Scientist: The target is a ubiquitin-like protease family domain protein from the mussel Mytilus galloprovincialis, and the binder is a nanobody.

Target: MRVRAGEEARQQRGYLEYDTDEDALPMSDAELEEALEGLPVDVRCAEELPADISHRPMTYVVNTDTCDGPGKHWVAFHFPSTGPAEFFDSLGRSPEYYHRRFRNVLIANGPQYRFSTTQVQPGSSDTCGLYCVHFVKMRYRNISMEDIVKDFSP

Starting nanobody: QVQLVESGGGLVQAGDSLRVSCAGSGFPLRFLASGWFRQAPGKEREFVASIDIDGNTDYADSVRGRFTISRDNAESMMYLQMNSLKPEDTAVYYCAATPLVNADLSDPESYQYWGQGTQVTVSS

Predicted starting complex, target first:
């Protein structure tokens, strides 16, 4: 069983890389886990994303950094009960932009996958974790990724 | 970058009405649960009212029937309409918001984002 560093270390790692405004702090892995408690969601660093998804539905909120890194950006992988795997990025980039493992996991777990292409987050903002939380909440209310993404933009 | 800014506080007479407002920016307030808290001098911050993302509301017993929380999702605004004000309603009023899926919205520790407060003073 993989054991993460203590809660304080995770929070510190989630803080350090993205703060372009010293009044705002990015969400830590512990804050994401608390926010999504009760849903079938795991919070992982990039190297922890499993190669094989054994049960559906399942969601991973993934930092694009390594486990020992300070943290970079949060994205979401959603494996619905039926249909293709989904990749959500509030910045609208493709999975391979961040890490070769991201695309490899998606293609290993189905014949197709879908990914969001609309930037819904300002590029300098530290709110990617909040976008991931909302995406996951709405997906488990059976709202499609397309509709969730449209709902961010009026 | 999530920011909450209260406005609309002031000095009123007992029996008057007042509406305080909370403007949210940096992330849409419609995707967060929100609440109002208040703190009188020398007292702990206390729950006033909450509204979840589905629009379900709750109130402290001391304000139930007099205060109404509401939200304008299109403008990213939250409001507290305060009717039949009493001197004991005098406090700094704070808006707060949380992304938590399963939270006790009456508990201030559930909230990650807080405004700086607006003073409401009710004279007798």
């Amino acid at each position: 069983m993989r054991v993460r560093a203590g809660e304080e270390a995770r929070q510190q790692r989630g803080y350090l890389e993205y703060d372009t405004d010293e009044d705002a702090l990015p969400m830590s892995d512990a804050e994401l886990e608390e926010a999504l408690e009760g849903l079938p969601v795991d919070v992982r660093c990039a190297e922890e994303l499993p190669a094989d998804i054994s049960h559906r539905p399942m969601t991973y909120v993934v930092n694009t950094d390594t486990c020992d890194g300070p943290g970079k950006h949060w994205v979401a992988f959603h494996f619905p009960s039926t249909g293709p795997a989904e990749f959500f990025d509030s910045l609208g980039r493709s999975p391979e932009y961040y890490h070769r493992r991201f695309r490899n996991v998606l293609i290993a777990n189905g014949p197709q996958y879908r990914f969001s292409t609309t930037q819904v987050q300002p590029g300098s903002s530290d709110t990617c974790g909040l976008y991931c939380v909302h995406f996951v909440k709405m997906r488990y209310r059976n709202i499609s990724m397309e509709d969730i993404v449209k709902d961010f933009s009026p | 970058q999530v920011q909450l800014v209260e406005s609309g506080g002031g000095l009123v007479q007992a029996g008057d009405s007042l509406r305080v407002s909370c403007a949210g920016s940096g992330f849409p307030l419609r995707f967060l649960a929100s609440g109002w808290f208040r703190q009188a001098p020398g007292k702990e911050r206390e729950f006033v009212a909450s509204i979840d993302i589905d629009g379900n509301t709750d109130y402290a017993d001391s304000v139930r029937g007099r205060f109404t929380i509401s939200r304008d999702n299109a403008e990213s605004m939250m409001y507290l309409q305060m009717n039949s004000l009493k001197p004991e309603d005098t406090a700094v009023y704070y808006c707060a918001a949380t992304p938590l899926v399963n939270a006790d919205l009456s508990d201030p520790e559930s909230y990650q984002y807080w405004g700086q407060g607006t003073q409401v003073t009710v004279s007798s």

Where does it sit?

Colleague: On a mostly helical surface with exposed hydrophobic side chains and charged neighbours. With each chain numbered sequentially, binder Phe27 in CDR1 rests on target Leu130 and Tyr131, while CDR3 reaches target Leu130 and the stretch from Glu34 to Glu37. All structures and outcomes here are model predictions, untested by experiment.

Scientist: The first step edits the binder's phenylalanine 27 to serine, proline 99 to isoleucine and tyrosine 113 to valine. Briefly, how does binding change?

Colleague: Predicted binding erodes sharply, leaving no reliable pose. All three original residues touch target Leu130, so the edits probably dismantle a shared hydrophobic patch. The starting design remains the current lead.

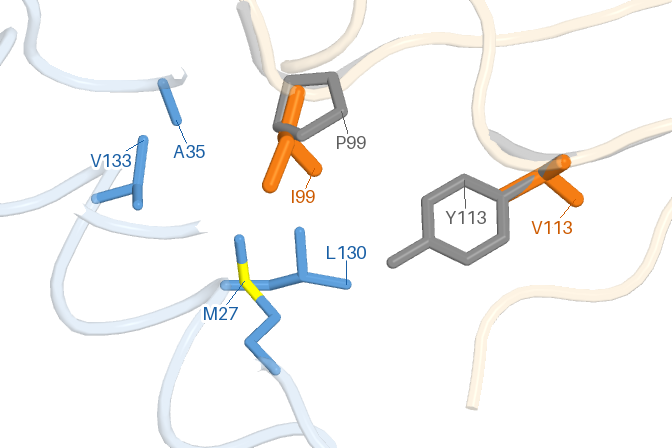
Proline 99 to isoleucine and tyrosine 113 to valine, overlaid on the earlier pose near target Leu130, with old side chains gray, new ones orange and target residues blue. These views use one predicted model apiece and draw its polar contacts as dashes; the description keeps to bonds found in a majority of the models.

Scientist: Does aspartate 54 to glutamate, in CDR2, impair binding?

Colleague: Yes, predicted binding is impaired. The salt bridge to target Arg141 disappears, as does binder Asn102's hydrogen bond to target Glu37, although binder Gly26 gains one to target Thr127. The charge is unchanged, so side-chain length seems to matter. Aspartate stays.

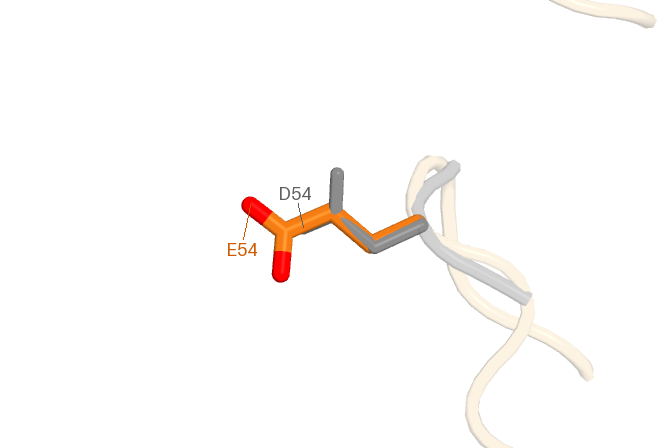
Aspartate 54 to glutamate, with the old binder overlaid on the new pose and no target residue close enough to show.

Scientist: What's the outcome of glycine 26 to leucine, alanine 33 to asparagine, glutamine 112 to lysine and tyrosine 113 to phenylalanine?

Colleague: A predicted improvement, making this the current lead. Binder Lys112 now brushes target Glu34, a complementary charge, and binder Phe113 keeps the ring against target Leu130. Binder position 26 still only grazes target Thr127, and 33 has no stable contact. These small changes don't single out a cause.

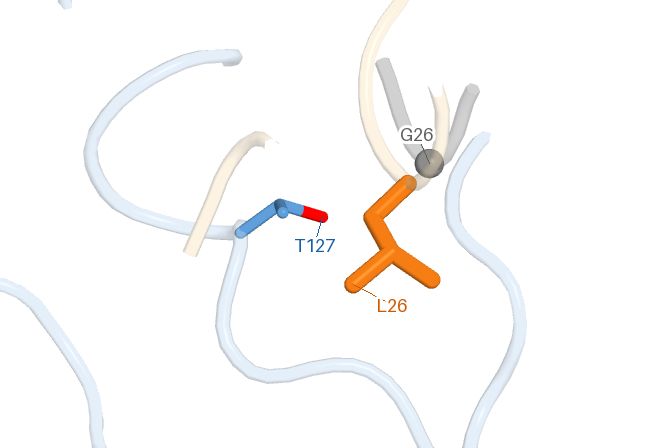
Glycine 26 to leucine beside target Thr127.

Scientist: Do leucine 26 to glycine, lysine 112 to leucine and phenylalanine 113 to tyrosine together gain affinity?

Colleague: No, they reduce predicted affinity. The two reversions keep their contacts, while binder Leu112 lies against target Glu31 instead of approaching Glu34. Losing a positive charge beside these acids may hurt, but that edit isn't isolated. The current lead stands.

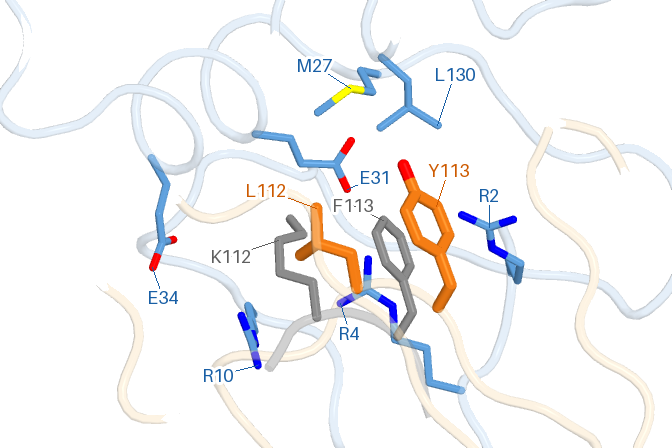
Lysine 112 to leucine and phenylalanine 113 to tyrosine near target Glu31, Glu34 and Leu130.

Scientist: How does binding respond to phenylalanine 31 to asparagine, aspartate 54 to asparagine, proline 99 to threonine and phenylalanine 113 to valine?

Colleague: It drops steeply in the prediction, with no dependable pose. Binder Phe31 normally nestles against target His134, Asp151 and Phe152. The step removes that ring, the charge facing target Arg141 and two rings beside target Leu130, so the blame can't be apportioned. Nothing is kept.

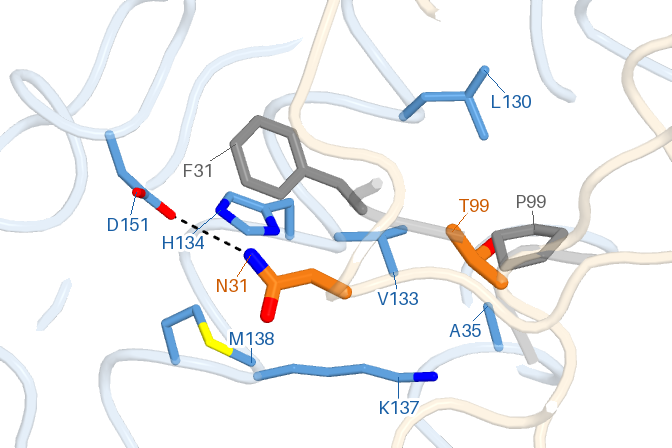
Proline 99 to threonine and phenylalanine 31 to asparagine near target Leu130, His134 and Asp151.

Scientist: Do phenylalanine 27 to tyrosine, proline 99 to alanine and phenylalanine 113 to glycine impair binding?

Colleague: Yes, predicted binding suffers badly, and they are dropped. Binder Tyr27 retains the packing and adds a hydrogen bond to target Leu130's backbone. But binder Ala99 only skims target Ala35, Leu130 and their neighbours, and Gly113 loses contact. Reduced hydrophobic cover plausibly outweighs the new bond.

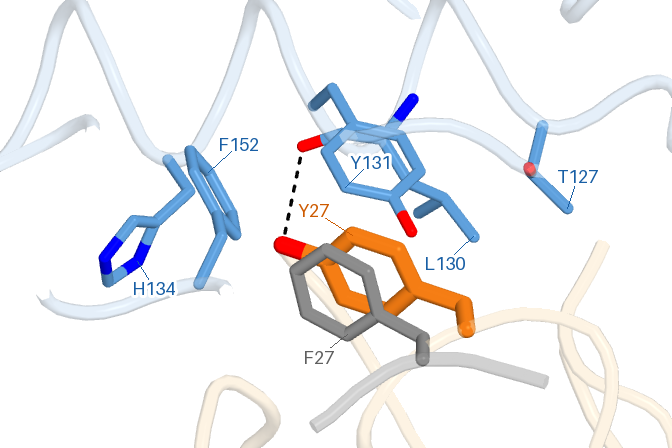
Phenylalanine 27 to tyrosine among target Thr127, Leu130 and Tyr131.

Scientist: What comes of phenylalanine 27 to tyrosine, arginine 30 to methionine and phenylalanine 31 to valine?

Colleague: A large predicted reduction, without a trustworthy pose. Methionine lacks the group that binder Arg30 uses to hydrogen-bond to target Asp151's backbone, and valine probably can't fill Phe31's space beside target His134 and Phe152. The tyrosine's share is unclear. We keep the current lead.

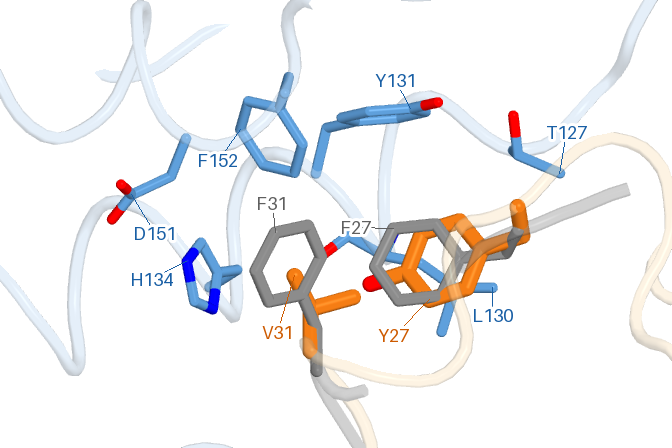
Phenylalanine 27 to tyrosine and phenylalanine 31 to valine near target Tyr131, His134 and Phe152.

Scientist: Is alanine 103 to proline a gain-of-affinity edit?

Colleague: Yes, predicted affinity improves, and this becomes the current lead. Neither residue holds a contact with the target, so contacts don't explain it. Proline restricts the backbone and may steady CDR3 just beyond its binding residues.

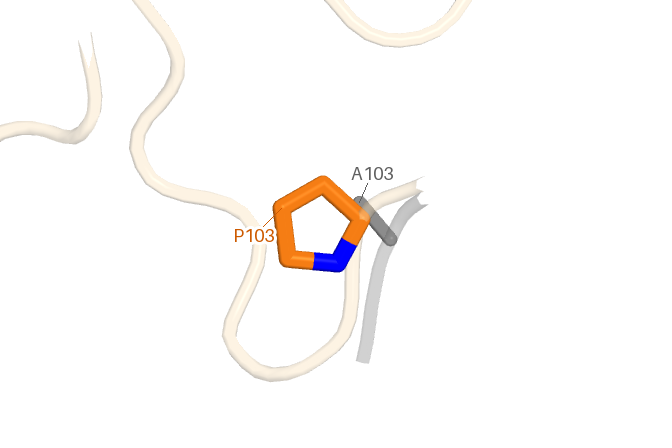
Alanine 103 to proline, with no target residue close enough to show.

Scientist: How does threonine 57 to isoleucine change binding?

Colleague: It leaves predicted binding about as is, and isn't adopted. This CDR2 position has no lasting target contact either way. Binder Val2 picks up target Leu130, without evident benefit.

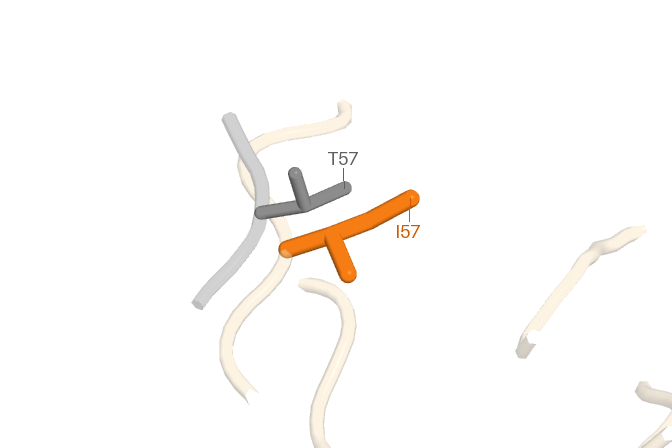
Threonine 57 to isoleucine, with no target residue in range.

Scientist: Do leucine 26 to aspartate, arginine 30 to histidine, phenylalanine 31 to tryptophan and valine 101 to glutamate impair binding?

Colleague: Yes, modelled binding weakens, so the current lead stays. Binder Glu101 forms a salt bridge with target Lys137, but gives up valine's backbone hydrogen bond to target Ala35 and its packing against Leu36 and Leu39. Binder His30 and Trp31 both lose target Asp151, while Asp26 engages target Ser125 and Thr127. The new polar contacts apparently don't repay the losses.

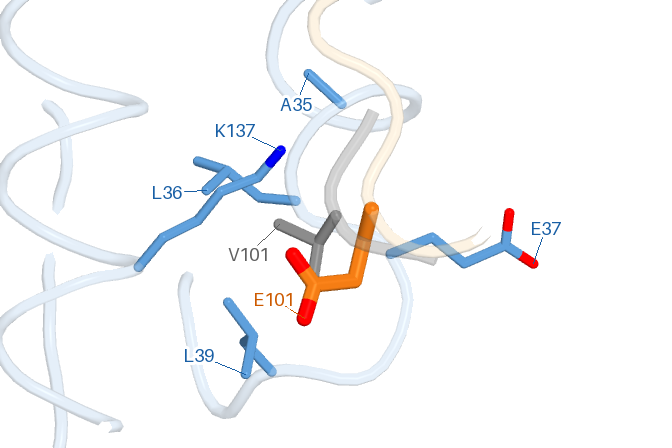
Valine 101 to glutamate among target Ala35, Leu36, Leu39 and Lys137.

Scientist: What's the binding outcome of arginine 30 to serine?

Colleague: No meaningful shift is predicted. The hydrogen bond to target Asp151's backbone goes, and binder Val2 again meets target Leu130. That bond looks dispensable, perhaps because it is exposed to water. The edit isn't carried forward.

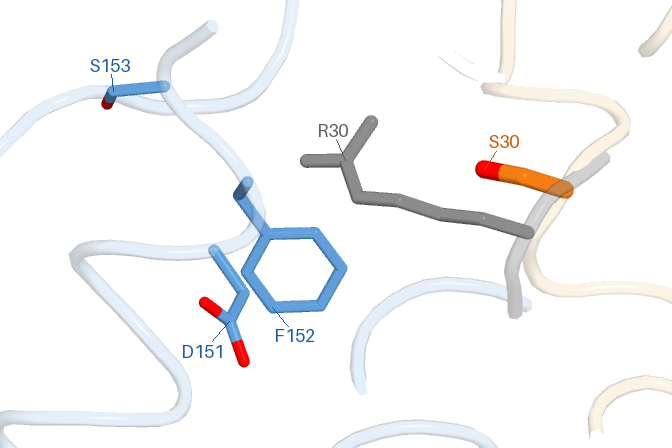
Arginine 30 to serine near target Asp151, Phe152 and Ser153.

Scientist: Do arginine 30 to glutamine, threonine 57 to isoleucine and glutamate 109 to lysine raise affinity?

Colleague: Yes, computed affinity improves, and all three enter the current lead. None has a stable target contact, and the bond to target Asp151 is lost. Elsewhere, binder Gln1 and Leu26 engage target Ser125 and binder Val2 meets target Leu130, while binder Val101 leaves target Leu39. Ile57 made little difference alone, but that doesn't tell us which edit helps here.

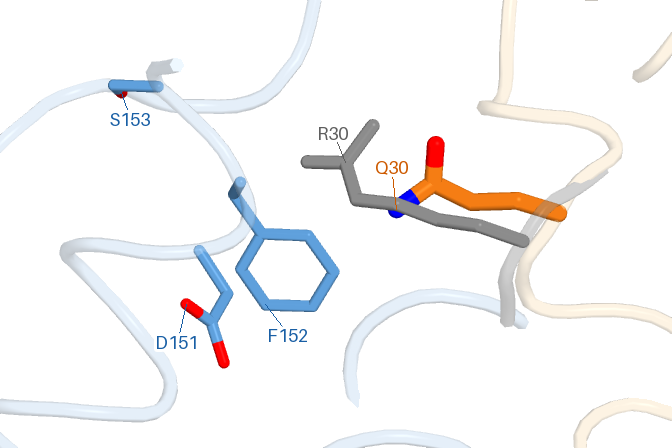
Arginine 30 to glutamine near target Asp151, Phe152 and Ser153.

Scientist: How does phenylalanine 113 to proline change binding?

Colleague: It erodes predicted binding and is discarded. Binder position 113 lets go of target Leu130, and binder Gln1 loses target Ala24 and Ser125, although binder Lys112 gains a salt bridge with target Glu31. Proline probably lacks the reach and may bend the base of CDR3.

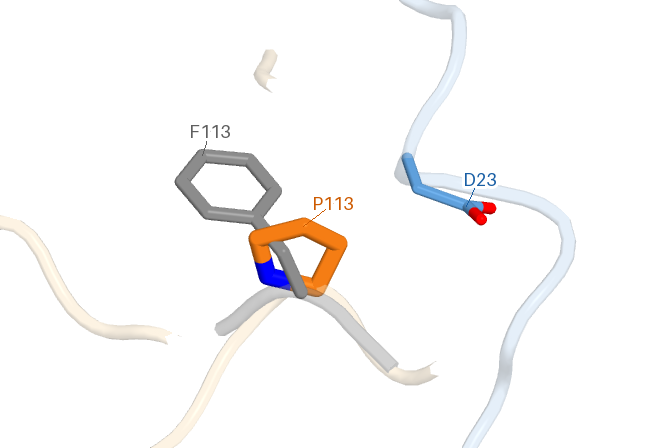
Phenylalanine 113 to proline near target Asp23, with the old binder overlaid on the new pose.

Scientist: Do leucine 26 to isoleucine, phenylalanine 27 to tyrosine, proline 28 to glutamate and phenylalanine 31 to aspartate impair binding?

Colleague: Yes, severely in the prediction, and no convincing pose emerges. Binder Pro28 had rested on target Tyr131, and Phe31 on target His134 and Phe152. Acids would be costly to bury there, especially near target Asp151. The current lead is unchanged.

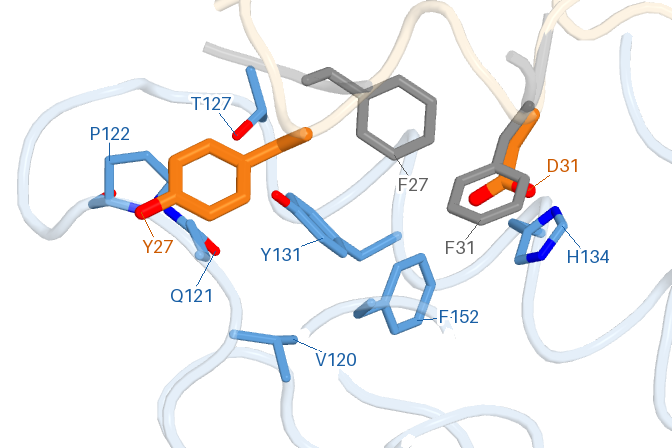
Phenylalanine 31 to aspartate and phenylalanine 27 to tyrosine, overlaid on the earlier pose near target Tyr131, His134 and Phe152.

Scientist: What's the outcome of phenylalanine 27 to valine?

Colleague: A large predicted reduction, with no reliable pose, so phenylalanine stays. This isolates the binder ring spanning target Thr127, Leu130 and Tyr131. Valine is hydrophobic too, which suggests that size and shape matter as well.

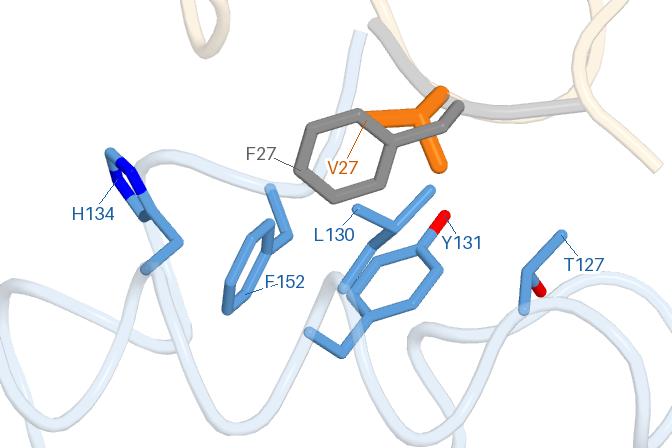
Phenylalanine 27 to valine among target Thr127, Leu130 and Tyr131.

Scientist: Is there an affinity gain from phenylalanine 27 to aspartate, phenylalanine 31 to arginine and valine 101 to isoleucine?

Colleague: No, predicted affinity falls sharply, the pose is uncertain, and none is kept. Charges replace both CDR1 rings facing the target's patch from Leu130 to Phe152. That probably masks whatever binder Ile101 does beside target Leu36.

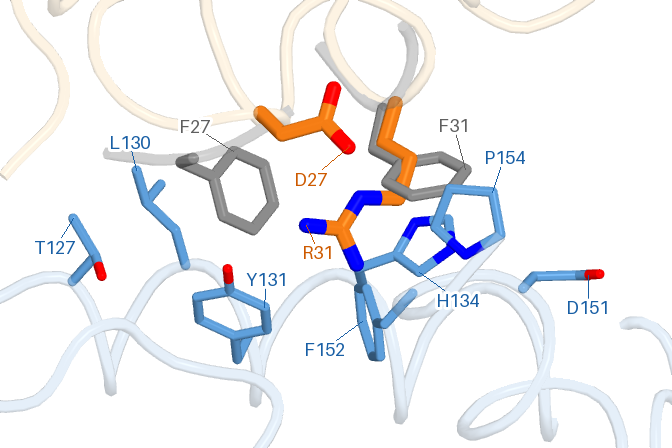
Phenylalanine 31 to arginine and phenylalanine 27 to aspartate, overlaid on the earlier pose near target Tyr131, His134 and Phe152.

Scientist: How is binding affected by leucine 26 to threonine, phenylalanine 27 to tryptophan, phenylalanine 31 to leucine and valine 101 to tyrosine?

Colleague: Predicted binding deteriorates greatly, with no credible pose, and the step is set aside. Tryptophan may crowd target Tyr131, and tyrosine target Leu36 and Lys137, while leucine offers target Phe152 no ring. Their separate effects are unknown.

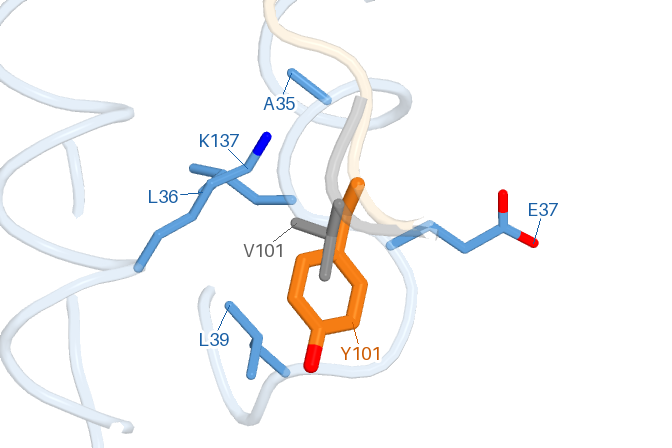
Valine 101 to tyrosine near target Ala35, Leu36 and Lys137.

Scientist: Which design is best overall?

Colleague: The current lead, predicted to bind far better than the start and with a confidently modelled interface. Its edits give the binder Leu26, Gln30, Asn33, Ile57, Pro103, Lys109, Lys112 and Phe113.

Final nanobody: QVQLVESGGGLVQAGDSLRVSCAGSLFPLQFLNSGWFRQAPGKEREFVASIDIDGNIDYADSVRGRFTISRDNAESMMYLQMNSLKPEDTAVYYCAATPLVNPDLSDPKSYKFWGQGTQVTVSS

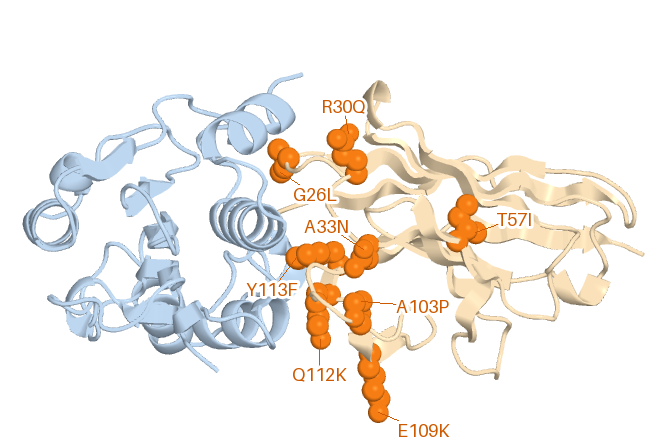
The final complex, with the target pale blue, the binder pale orange and side chains that differ from the start as orange spheres.

Scientist: So what does this target want from a binder?

Colleague: The predictions favor a well-fitted hydrophobic centre. Binder Phe27, Pro99 and Phe113 surround target Leu130, Phe31 covers target His134 and Phe152, and Leu100 and Val101 lie along target Glu34 to Leu36. The evidence is most direct for the rings at binder positions 27 and 113, since the others were never edited alone.

Around that centre, they favor the binder's short Asp54 opposite target Arg141 and proline at 103. Binder Lys112 also fits, ending in a salt bridge with target Glu34, while positions 30 and 57 appear tolerant. They argue against shrinking the central rings, putting charges in their place, or trading snug packing for a new polar contact.